Designing a minibinder against an SRPBCC family protein

The binder covered a largely hydrophobic surface of its target, an SRPBCC family protein. Strands carrying a cluster of arginines formed one side of this site, a nonpolar helix formed the other, and loops presented phenylalanines and prolines.

Target sequence: MSVQRLERVQRIARPRDEVFAFFERAENLERITPAFLRFSIVTPLPIEMREGATIDYRLSLFGVPLRWRTRIDRYEPRDSFVDMQVRGPYRLWRHTHTFEDVEGGTEMRDVVEYEVPFGPLGTLARWLFVSRTLERIFDHRAASIAEIFEA

Starting design, a helical minibinder of 94 residues: DDEEEDAEYEAQRYLMFAMMIAKNPKLLKAFKKTVRKLKKEASGEDAELLQELLEILEIAEEGDLEGFKAALAEKLKDSRFMKVMKLAMERLGQ

In silico complex, binder last:
Amino acid sequence: MSVQRLERVQRIARPRDEVFAFFERAENLERITPAFLRFSIVTPLPIEMREGATIDYRLSLFGVPLRWRTRIDRYEPRDSFVDMQVRGPYRLWRHTHTFEDVEGGTEMRDVVEYEVPFGPLGTLARWLFVSRTLERIFDHRAASIAEIFEA
Amino acid sequence: DDEEEDAEYEAQRYLMFAMMIAKNPKLLKAFKKTVRKLKKEASGEDAELLQELLEILEIAEEGDLEGFKAALAEKLKDSRFMKVMKLAMERLGQ
């Protein structure tokens, strides 16, 4: 098993309830996702965020249009939530979001646990392409979040 | 239908990884070599489908990544072609 882990921590100078409210609205994902992904939510809005909720997306990776379906597997209001890939390009994708009160605001933590398909070939592709793409996505996400909450 | 939906998601996954292979000349060369080996081991329809895959890989090798993507996407709709594509990808990973 070659499950990989990406972890990002960001401090936001806003109350935890405000930060959580932003991230629990699925439509806000479009605002923090880089343009090259051509990311859009297909599921009719608004989406009631709760355990068992499923969300369908469209995006583009490496020039290939993709559909992606995730499900909310855990939902703790104002504290955390977990989304899992149900159908998509990975063998495993689990994204844990946590929100903690800290001095001066909120500490938001993203933990992505993922595994690429195709065994050793997938591992090589991960080193060459997937890891770099994920870094680009999360760098953009962090910058977008900072800009949105500075206003 | 869940079964048709699963096939569509799988085709997208294979097309995405094929594009990653095609963008790396060393990986593309290795993949083409693998497909040739499989073709020699195969007979009948499987050998013909593997020959079609080789011809599609040549499009990418000549630098036409958009033509490669279009040709492969069309062929991946055929479950018989998807079968040989899966075999080739698994063998390359050996």

The binder's first helix made most of the starting contacts. Its E5, D6 and E8 formed salt bridges with target R69, R87 and R67, respectively. Further along, binder Q12 and R13 hydrogen-bonded to the target backbone, while binder M16, F17 and M20 lay against nonpolar side chains. All structures and outcomes here were predicted rather than measured, and real binding may differ.

The first variant carried R13W/M16W, and computed binding went down. Binder R13 had hydrogen-bonded to the backbone of target G88 and reached P117 and F118. Tryptophan gave these up, lying toward target L66 and bonding to the R67 backbone instead. Binder W16 kept most of methionine's contacts but lost target P89. The rigid rings may have fitted less well than the flexible side chains, and the starting design was retained.

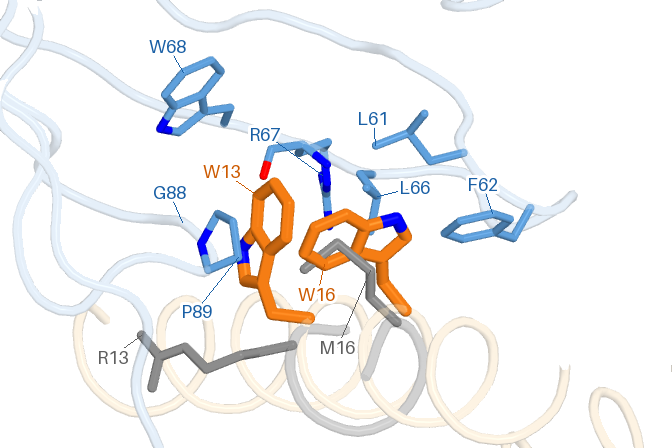
R13W/M16W with target L61, F62, L66, R67, G88 and P89, showing old side chains in gray, new ones in orange and target residues in blue. Each close-up shows one of several predicted models, with close polar atoms joined by dashes; some don't hold up in repeat predictions, and the text doesn't count them.

With K23M/L57A, computed binding went up, making this the best design so far. Binder K23 had only grazed target F62, whereas methionine settled against both F62 and F129, and binder R13 gained a hydrogen bond to the backbone of target Y90. An uncharged, flexible side chain suits an aromatic patch, although the contribution of K23M could not be separated from that of L57A, which lay off the interface in the third helix.

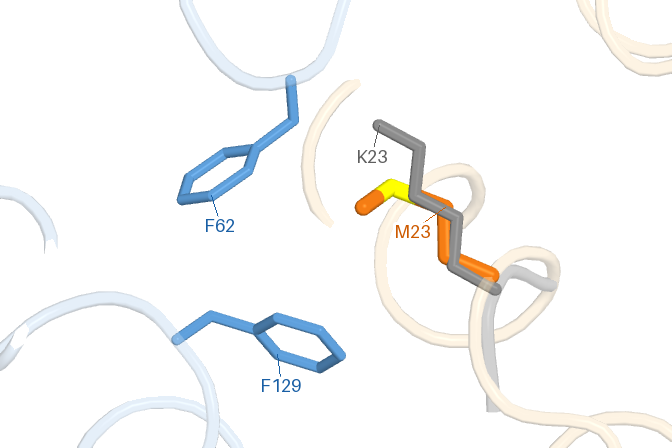
K23M with target F62 and F129.

Q12R/L15E lowered computed binding and was dropped. Binder Q12 had rested on target L66 and hydrogen-bonded to the R67 backbone, but arginine only skimmed that strand. Binder E15 still met target V64, placing a charge where leucine had offered a nonpolar partner. The salt bridge from binder E5 to target R69 also disappeared. Any of these changes could have contributed.

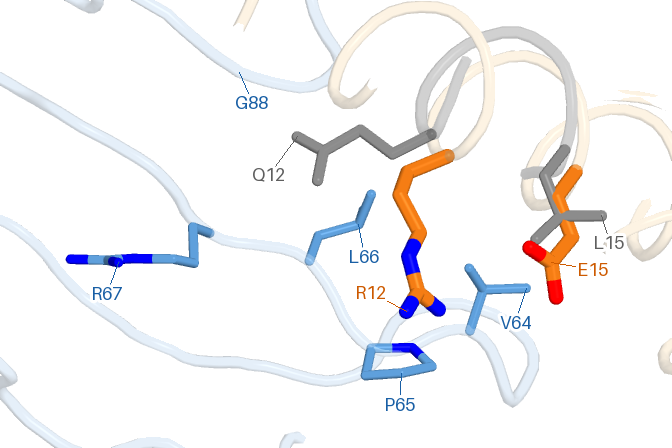
Q12R/L15E with target V64, P65, L66 and R67.

When E5M/M19I was tried, computed binding fell. Binder M5 still touched target R69 but could not form glutamate's salt bridge, while binder I19 kept methionine's contact with target V64. The lost charge pair seemed the likelier cause, and neither mutation was kept.

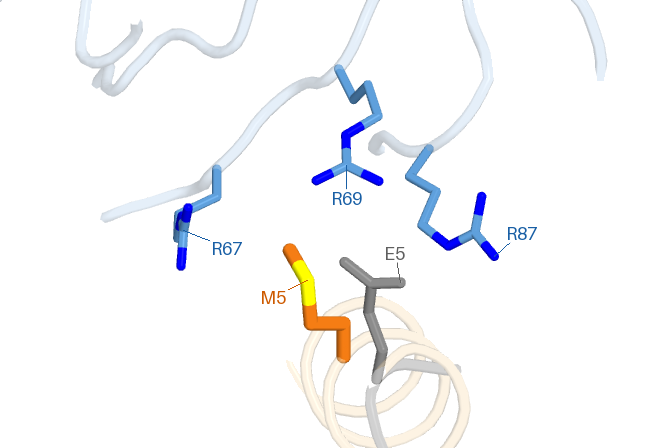
E5M with target R67, R69 and R87.

The single mutation M89F, in the binder's fifth helix, raised computed binding and was carried forward. Phenylalanine met the same target residues as methionine, F118 and L121, and binder I21 gained contact with L121 too. The broad, flat ring probably covered this hydrophobic pair more fully.

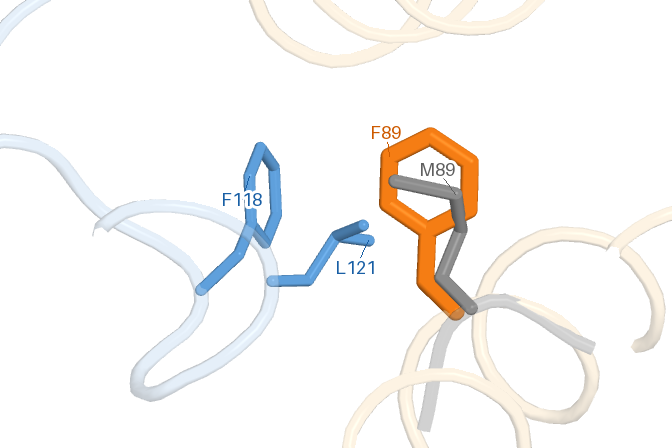
M89F with target F118 and L121.

Next came I21A/L92V, and computed binding rose, so both mutations stayed. Each shortened a side chain facing target L121. Binder A21, in the first helix, now scarcely reached it, while V92, near the binder's C-terminus, stayed in contact. Binder F17 gained target V116 and G122, suggesting that the trimming let neighboring residues sit closer.

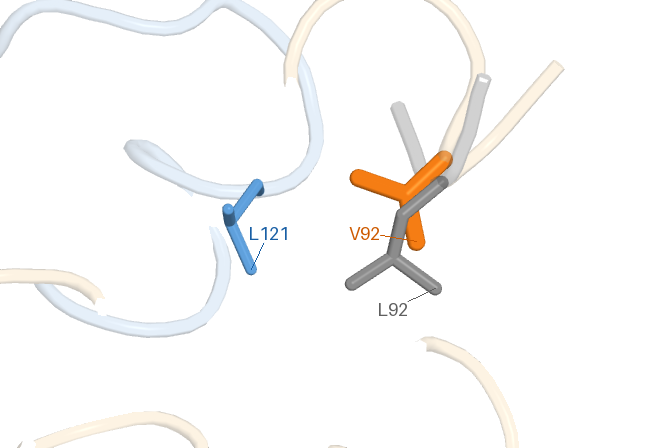
L92V with target L121.

Computed binding went down with Q12M/K69A, which was set aside. Binder M12 lay against target L66 and R67 but lost glutamine's hydrogen bond to the R67 backbone. In the binder's fourth helix, K69 had bonded to the backbone of target G63 and touched V64, whereas alanine made no lasting contact. Nonpolar contact apparently did not make up for these polar links.

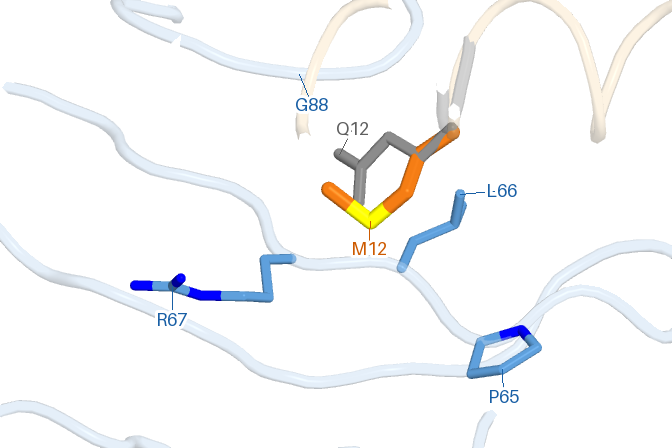
Q12M with target P65, L66 and R67.

Q12W/R13L sent computed binding sharply down and was discarded. Between them, binder Q12 and R13 had hydrogen-bonded to the backbone of target R67, G88 and Y90. The variant could not be placed reliably on the target, so its new contacts were unknown, though losing those anchors was a plausible cause.

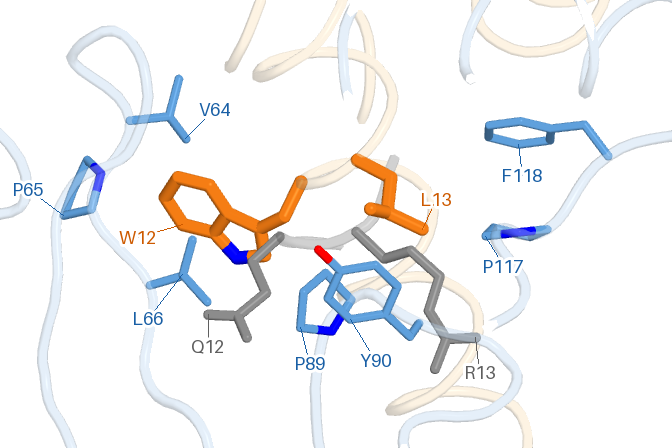
Q12W/R13L with target L66, P89, Y90, P117 and F118.

E41K, in the binder's second helix, left computed binding about level and was not adopted. Neither side chain steadily touched the target, which probably explained why reversing the charge mattered little. Binder K69 lost its close fit against target G63 and V64 without evident cost.

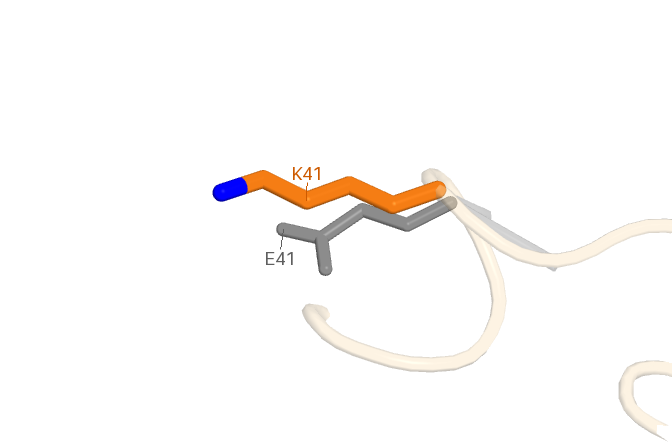
E41K, with no target residue near enough to show.

After F17Y/M20F, computed binding dropped steeply, and both mutations were left behind. Binder F17 had nestled among target V116, P117, F118, G122 and A125. Tyrosine gained a hydrogen bond to the target P89 backbone but lost V116, G122 and A125, so its hydroxyl may have displaced the ring. Binder F20 gained target F118 and L128 but lost V130, and binder M23 and N24 both lost target F129, perhaps pushed away by the added bulk.

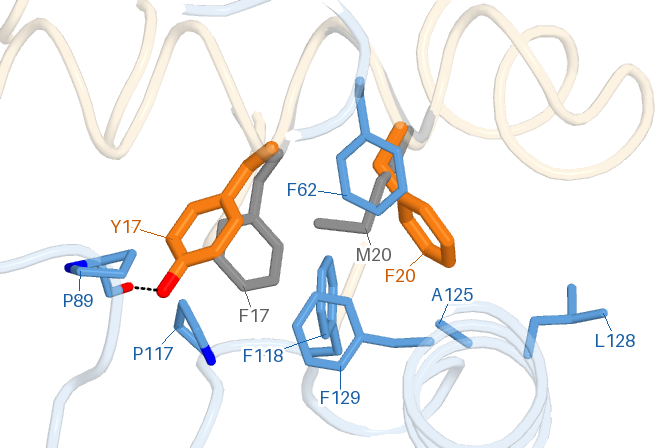
F17Y/M20F with target F62, P89, P117, F118, A125, L128 and F129.

The variant Y14L/M82Q moved computed binding up and became the best design so far. Binder L14 touched target F118 as tyrosine had, and binder position 82, in the fifth helix, had no stable target contact before or after. Binder E10 now reached target F118, and binder F17 and L27 reached target L121. Removing the bulky tyrosine may have allowed a closer fit, but M82Q could also have contributed.

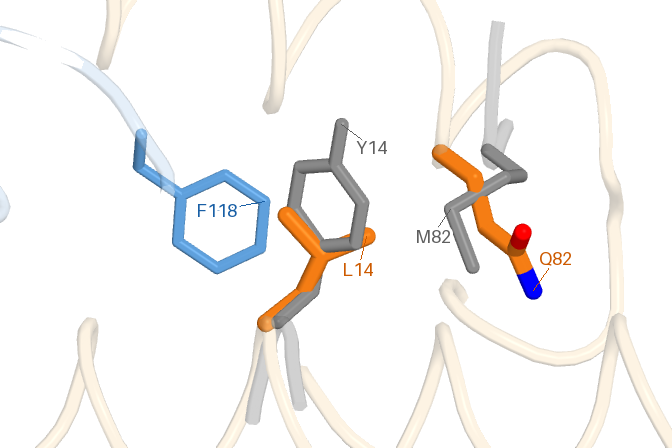
Y14L/M82Q with target F118.

R13W/M23I produced a large fall in computed binding and was not kept. Binder W13 again traded target P117 and F118 for contacts around L66 and R67. Binder I23 held target F62 but lost F129, plausibly because isoleucine has less reach than methionine. The salt bridge between binder E8 and target R67 also broke.

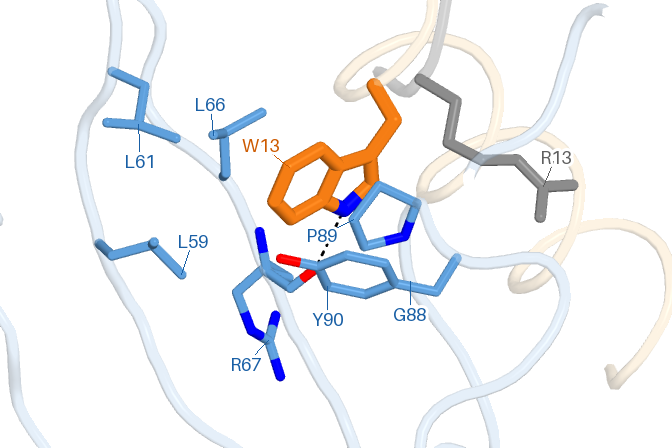
R13W with target L66, R67, G88 and P89.

With L14V, computed binding hardly moved, so leucine stayed. Valine still touched target F118, suggesting that a smaller side chain sufficed. Binder E10 lost its contact with F118, while binder E90 gained a hydrogen bond to the backbone of target G119.

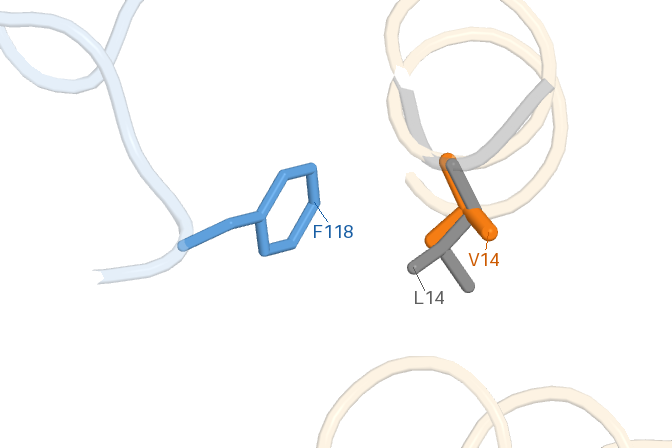
L14V with target F118.

D6N/L14P took computed binding down and was rejected. Binder N6 replaced aspartate's salt bridge to target R87 with a hydrogen bond, and binder E8 lost its bridge to target R67. Binder P14 still touched target F118, but proline tends to distort helices. Weaker charge pairing, helix strain or both could have been responsible.

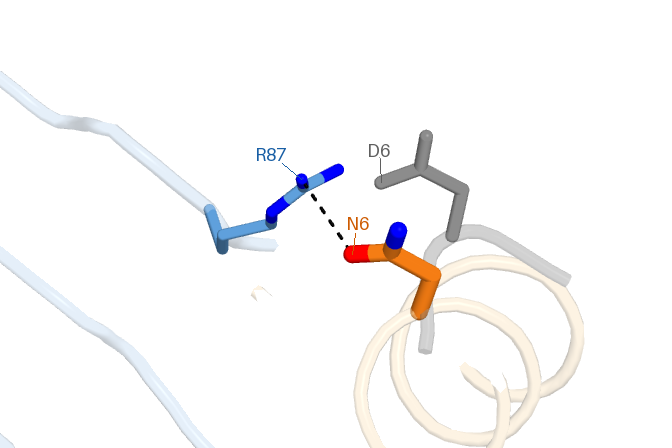
D6N with target R87.

Computed binding was essentially unchanged by L14Q, and leucine was retained. Glutamine met target F118 just as leucine had, suggesting that this binder position did not require a strictly nonpolar side chain.

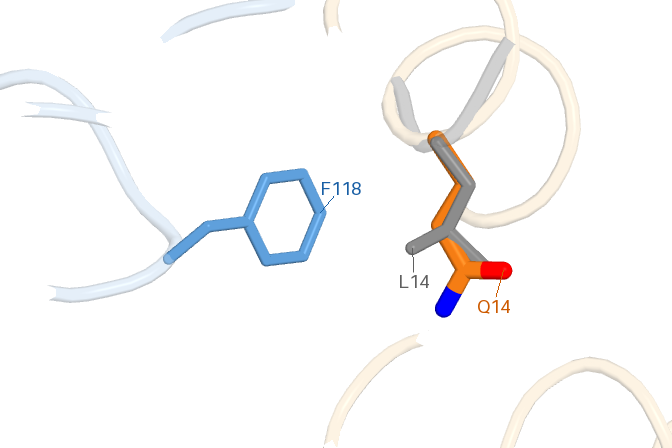
L14Q with target F118.

The best design overall carried Y14L/I21A/K23M/L57A/M82Q/M89F/L92V. Its computed binding was far above that of the starting design, and its interface was confidently predicted.

Final sequence: DDEEEDAEYEAQRLLMFAMMAAMNPKLLKAFKKTVRKLKKEASGEDAELLQELLEIAEIAEEGDLEGFKAALAEKLKDSRFQKVMKLAFERVGQ

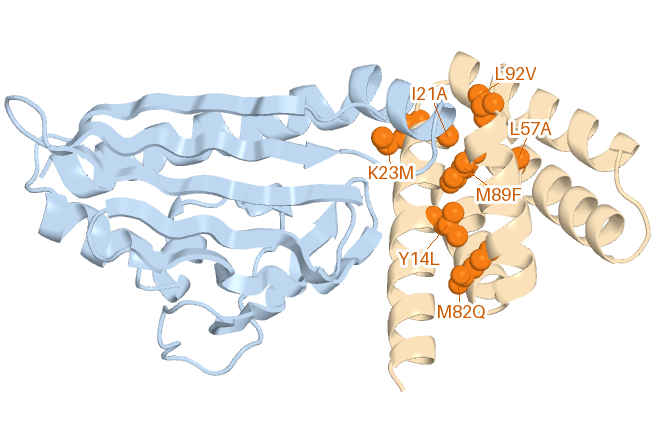
The final complex, with the target in pale blue, the binder in pale orange and side chains that differ from the start as orange spheres.

The predictions favored a binder whose first helix matched the target's chemistry along its length: acids at positions 5, 6 and 8 for the target arginines, Q12 for the strand backbone and R13 for the neighboring loops. Beyond these, they favored binder M16, F17, M20 and M23 against the hydrophobic surface around target F62, F118 and F129. Around target L121, they preferred an aromatic residue at binder position 89 and smaller side chains at 21 and 92. Binder position 14 accepted leucine, valine or glutamine.

The unfavorable mutations all came in pairs, so individual blame remained uncertain. With that caveat, the predictions argued against neutralizing the binder's interface acids, replacing Q12, R13 or K69, putting a charge at 15, adding bulk at 16, 17 or 20, shortening the reach of M23, or placing proline in the first helix.